The nanobody covered a patch of the DUF2604 domain-containing protein from Hyphomicrobiales made of β-strands, flanked by helix and loop residues. All structures and effects on binding here were computed from predicted complexes, not measured.

Target: MKKPDKTSPEATAHATGSKNKVTLTIVVNGEPVSVEANLNAPLNTVITKALAESGNVGQPPENWELKDEAGNVLDASKKIGDLGLASGVKLFLSLKAGAAG

Starting nanobody: QVQLVETGGGLVQAGGSLRLSCAASGRNFSNLIMAWFRQAPGTEREFVALINRDGETLYADSVKGRFVISRDNDKNMAYLQMNSLKSEDTAIYYCGAIRGTGIIGLERKEFWHYWGQGTQVTVSS

Numbering is sequential along each chain, not an antibody scheme. At the start, CDR3 made most of the contacts, including backbone pairing with target S34, while CDR1 and CDR2 reached target E53. Each mutant was built on and compared with the reference, the best design up to that point, and its mutations were kept only if it ranked higher.

## Mutant 1: R99V

R99V in CDR3 ranked about level with the starting design. Valine kept the backbone hydrogen bond to target S34 but lost the salt bridge to target E31, and binder I104 left target S18. The salt bridge therefore seemed dispensable.

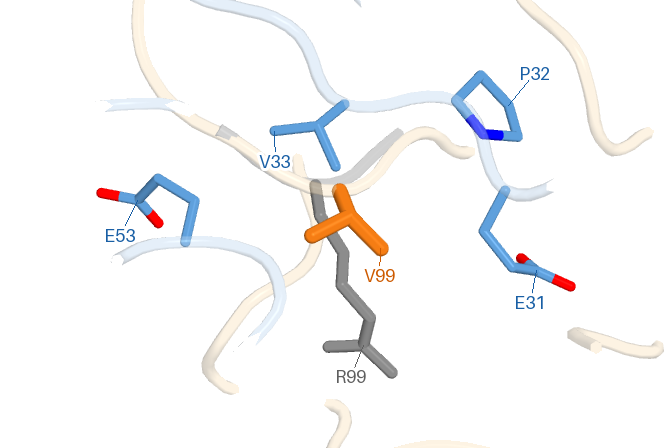
R99V, with the old side chain in gray, the new one in orange and target E31, P32, V33 and E53 in blue. In every panel, a dashed line is a polar contact in that particular model; the text goes by what most predictions agree on, which may be fewer bonds.

## Mutant 2: I33F

I33F in CDR1 ranked lower. Isoleucine had grazed target S34, whereas phenylalanine found no stable contact and the nanobody shifted, perhaps to accommodate the ring. Despite some new packing, binder T101 lost a hydrogen bond to target S34, and binder L106 left target T23.

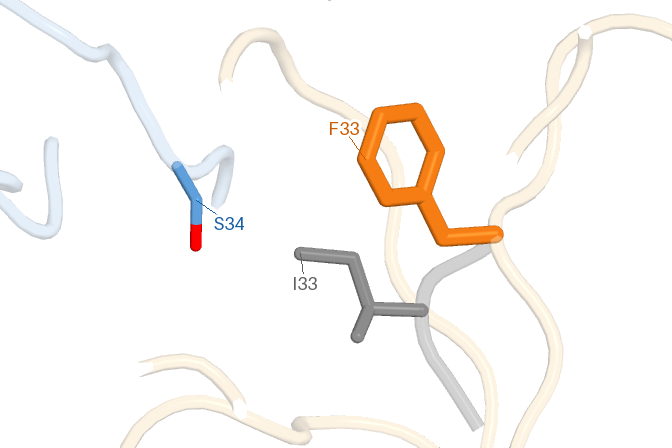
I33F beside target S34.

## Mutant 3: L58A+G102P+F111Y

Combining L58A in CDR2 with G102P+F111Y in CDR3 lowered the ranking. Position 58 stayed out of contact, while the ring at 111 moved from target T25 and G88 to T23. In the shifted pose, binder T101 lost its hydrogen bonds to target S34, and new contacts elsewhere did not compensate. Proline may have constrained the loop, but its effect was not isolated.

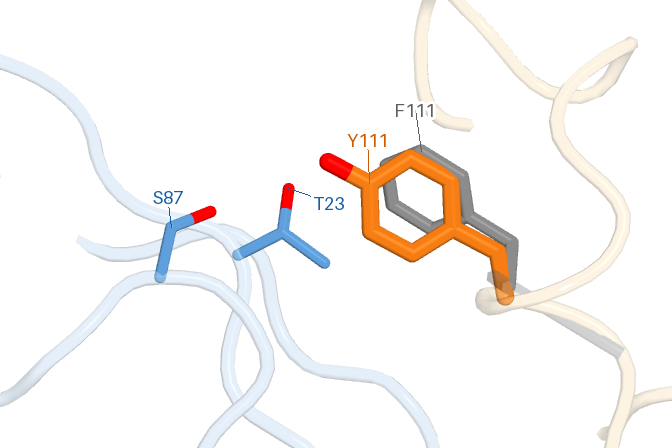
F111Y near target T23 and S87, with the old binder laid onto the new pose.

## Mutant 4: G100L

G100L in CDR3 ranked far lower. Glycine had sat lightly against target S34 and E53, and with leucine the nanobody could not be placed reliably. The loop probably needed either glycine's small size or the backbone angles it permits.

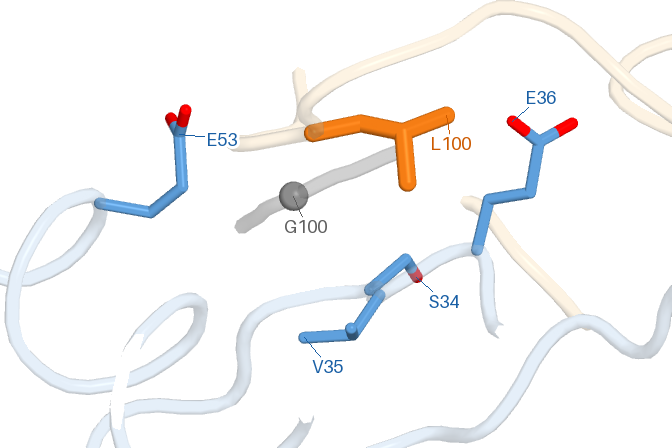
G100L with target S34, V35, E36 and E53.

## Mutant 5: E56D+G102R+R108K

E56D+G102R+R108K, spanning CDR2 and CDR3, fell far below the reference. Binder E56 had made no stable contact, G102 had brushed target T23 and E36, and R108 had hydrogen-bonded to target S87. No dependable pose remained to explain the drop, though crowding by arginine at 102 was plausible.

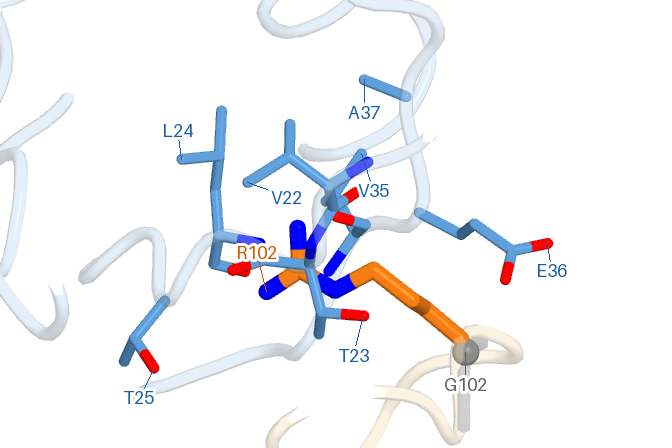
G102R laid onto the earlier pose, near target T23, V35 and E36.

## Mutant 6: R99Y+I104T+H113Q

The CDR3 combination R99Y+I104T+H113Q ranked lower. It replaced side chains that had engaged target E31, S18 and P32, respectively. The new complex was too uncertain to show which contacts survived or which mutation mattered.

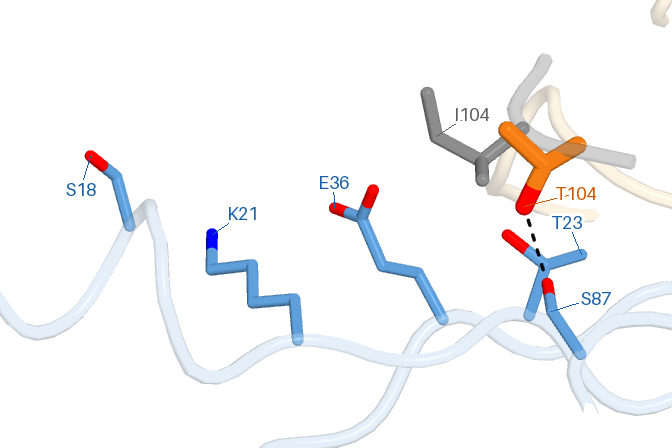
I104T with target S18, K21 and T23.

## Mutant 7: H113K

With H113K, late in CDR3, the ranking dropped. Lysine lay against target P32 as histidine had, but binder I98 and I104 lost their packing with target S34 and S18. A compact ring may have suited the proline better than a flexible, charged chain.

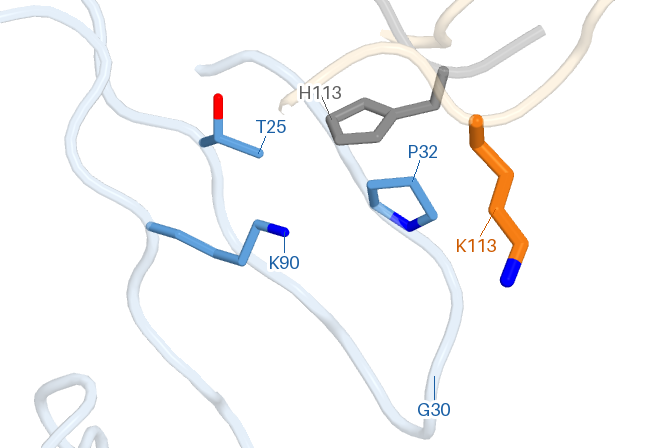
H113K with target T25, G30, P32 and K90.

## Mutant 8: L58Q

L58Q in CDR2 left the ranking essentially unchanged. Neither side chain made lasting contact with the target, which probably explained the tolerance. Binder I104 lost touch with target S18 at no evident cost.

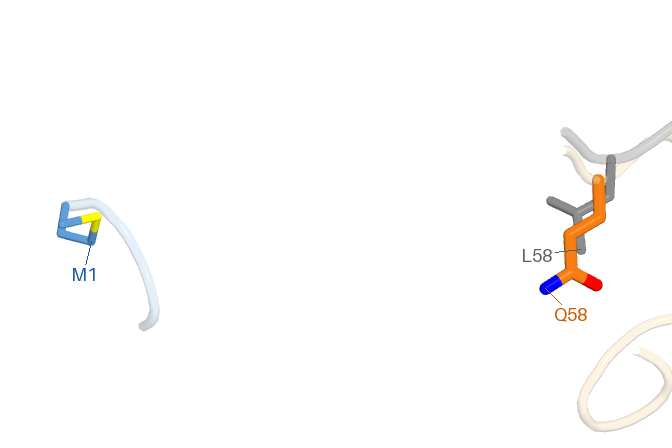
L58Q and target M1.

## Mutant 9: N31H+R99L+L106M

N31H+R99L+L106M ranked higher and became the reference. In CDR1, histidine hydrogen-bonded to target E53, where asparagine had bonded to that residue's backbone. In CDR3, L99 traded the salt bridge for packing against target E31 and V33 while keeping its backbone bond to S34. M106 only skimmed target T23 and S34. Binder G102 gained a hydrogen bond to target S34 as T101 gave up some of its own.

Leucine may have covered the strand better than the shorter valine had, but no single mutation could be credited.

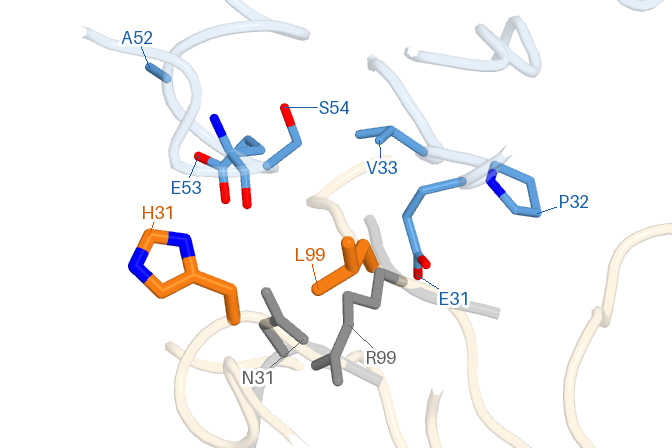
R99L and N31H with target E31, V33, E53 and S54.

## Mutant 10: I98R

I98R in CDR3 ranked far below the new reference. Isoleucine had rested on target P32 and S34. Arginine still reached P32 and hydrogen-bonded to target T25 and S34, but the pose moved, costing binder G102 and I104 backbone hydrogen bonds to target S34 and T23. A long, charged side chain apparently fitted only by displacing the loop.

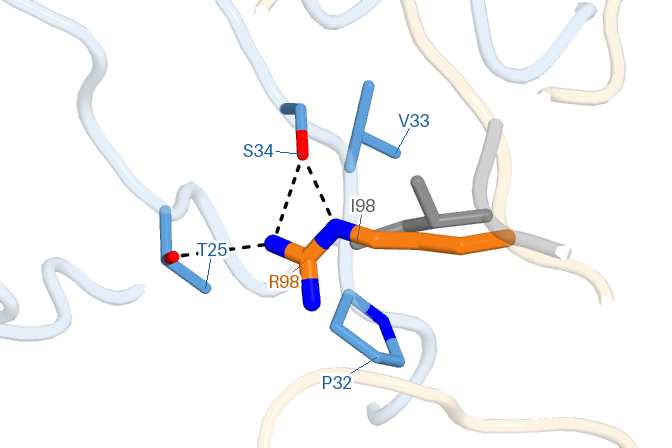
I98R with target T25, P32, V33 and S34.

## Mutant 11: H113W

H113W ranked lower. Tryptophan preserved the packing with target P32, while hydrogen bonding along the strand reverted from binder G102 to T101. The larger ring may have nudged CDR3 out of its preferred arrangement.

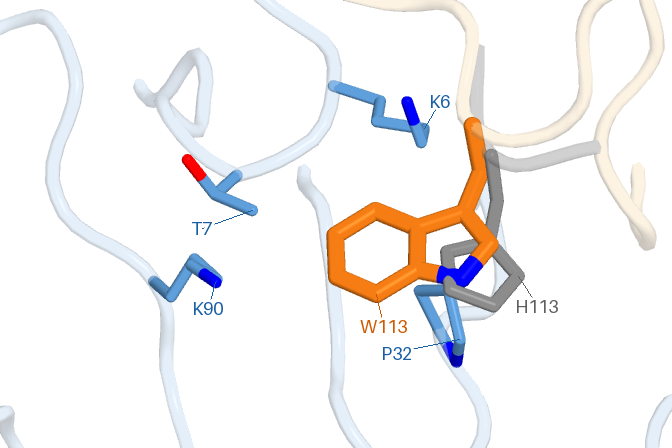
H113W with target K6, T7, P32 and K90.

## Mutant 12: H31K+G102H+Y114R

H31K+G102H+Y114R came out below the reference. Lysine lost the CDR1 hydrogen bond to target E53, and position 114 in CDR3 switched from target E31 to the backbone of G30. H102 hydrogen-bonded to target T23 and S34 and packed along the strand, but the nanobody shifted and positions 101, 102 and 104 lost their backbone bonds. The new contacts seemed a poor substitute.

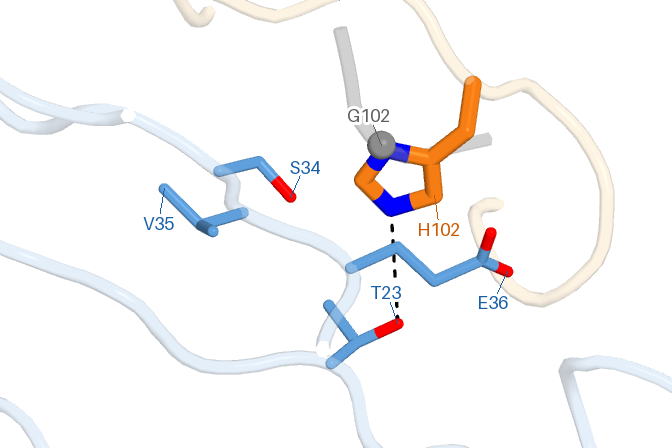
G102H with target T23, S34, V35 and E36.

## Mutant 13: T101I

The ranking fell with T101I in CDR3. Threonine's backbone had paired with target S34, and isoleucine's also reached V35 and E36. Binder M106 gained packing on target T23, while G102 lost a hydrogen bond to target S34. That loss may have mattered, but the contacts gave no clear explanation.

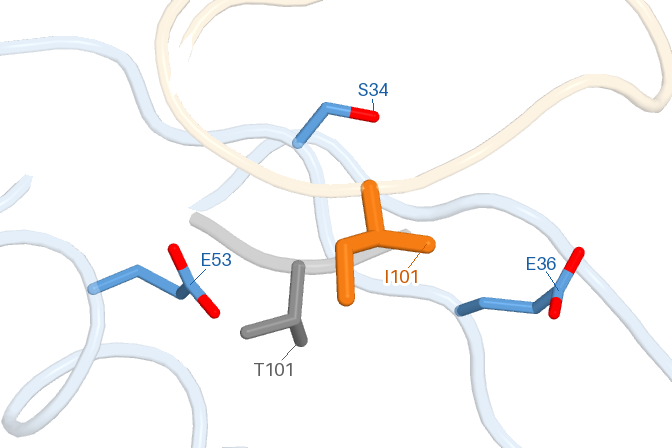
T101I with target S34, E36 and E53.

## Mutant 14: F111W

F111W in CDR3 ranked lower. Both rings lay against target G88, and binder I104 added packing on target E36, so the contacts did not account for the decline.

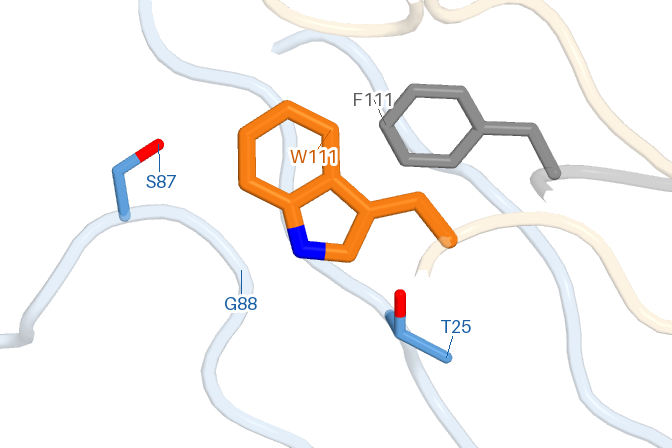
F111W with target T25, S87 and G88.

## Mutant 15: I104T

On its own, I104T roughly tied with the reference. Threonine lost the packing with target K21 but retained the backbone hydrogen bond to target T23, which binder M106 now also leaned on. The backbone at 104 seemed to matter more than a hydrophobic side chain.

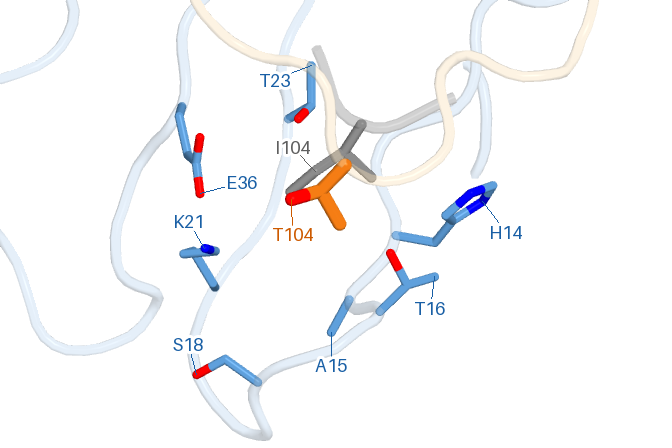
I104T with target S18, K21, T23 and E36.

## Mutant 16: I104R

I104R ranked higher and was carried forward. Like threonine, arginine kept the backbone bond to target T23 and gave up packing with K21, so the contacts left the gain unexplained. Longer-range attraction to acidic residues such as target E36 was one possibility.

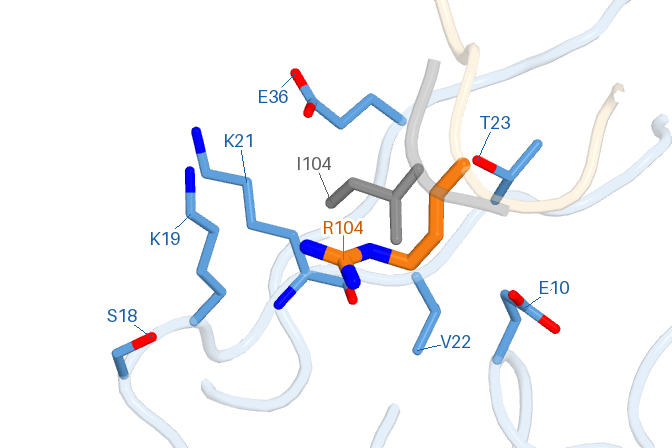
I104R with target S18, K21, T23 and E36.

## Mutant 17: F29S

F29S in CDR1 raised the ranking and joined the reference. Neither residue held a steady contact with the target, but neighboring binder N28 gained a hydrogen bond to the backbone of target S54. Removing the bulky ring may have let CDR1 settle against the helix.

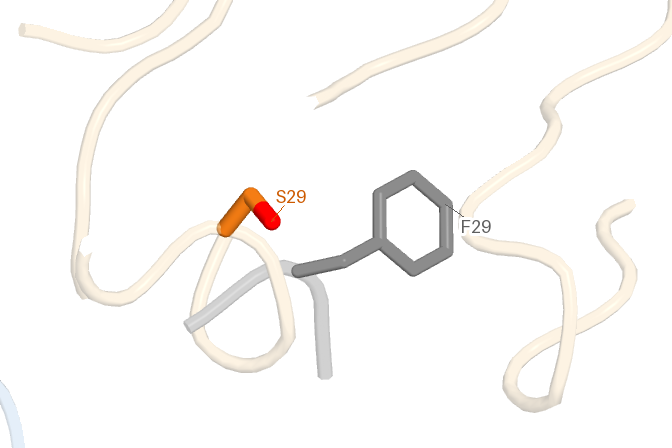
F29S, with the old binder laid onto the new pose and no target residue close enough to draw.

## Mutant 18: L99F

L99F made little difference to the ranking. Phenylalanine kept the packing with target E31 and V33 and the backbone bond to S34, but lost contact with S54. Binder N28 moved its hydrogen bond from target S54 to E53. The site appeared to accept a larger hydrophobic group without rewarding it.

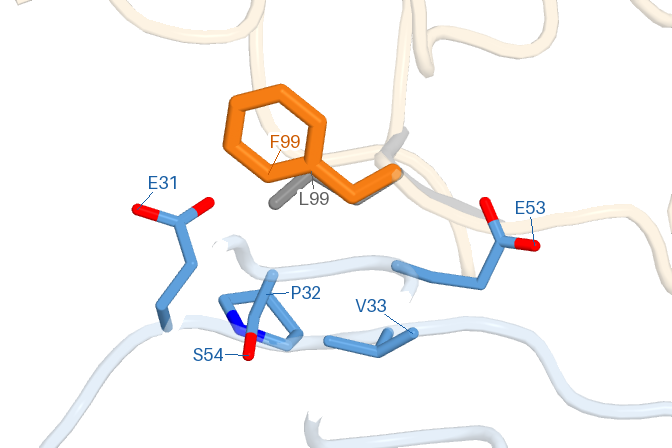
L99F with target E31, V33, E53 and S54.

## Mutant 19: T57E

T57E in CDR2 ranked on a par with the reference. Neither threonine nor glutamate engaged the target consistently, so the added charge presumably lay outside the interface.

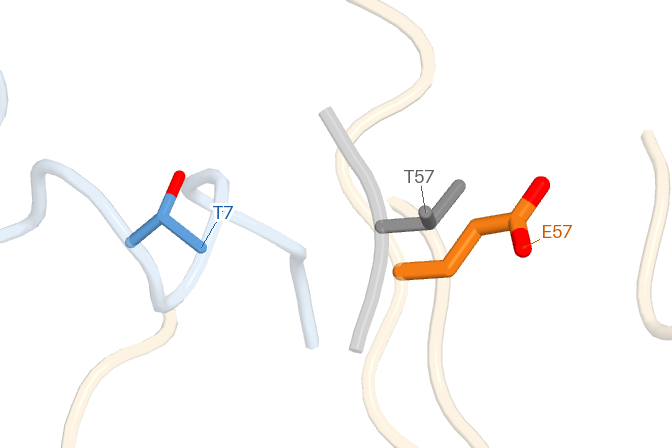
T57E and target T7.

The best design was mutant 17, carrying F29S+N31H+R99L+I104R+L106M. It ranked far higher than the start, with a confidently predicted interface.

Final nanobody: QVQLVETGGGLVQAGGSLRLSCAASGRNSSHLIMAWFRQAPGTEREFVALINRDGETLYADSVKGRFVISRDNDKNMAYLQMNSLKSEDTAIYYCGAILGTGIRGMERKEFWHYWGQGTQVTVSS

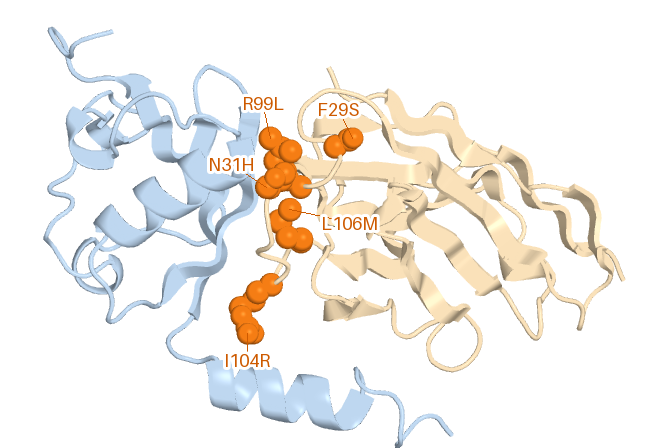
The final complex, with the target in pale blue, the binder in pale orange and side chains that differ from the start as orange spheres.

Above all, the predictions favored a CDR3 whose backbone bonded to the target's strands, with binder positions 99, 101 and 102 at target S34 and position 104 at target T23. Around that pairing, they favored isoleucine at 98 and histidine at 113 against target P32, leucine or phenylalanine at 99 over target E31 and V33, and phenylalanine at 111 on target G88. Arginine did best at 104, and in the final model it contacted target S18, while binder Y114 hydrogen-bonded to target E31. At the helix, polar binder residues N28, H31 and R53 held target E53 and S54, with serine preferred to phenylalanine at binder position 29.

The predictions disfavored extra bulk at binder positions 33 and 100, arginine at 98, isoleucine at 101, tryptophan at 111, and lysine or tryptophan at 113. Glycine also looked safest at 102, although it was only replaced alongside other mutations. New side-chain contacts did not pay off when they came at the expense of the backbone pairing.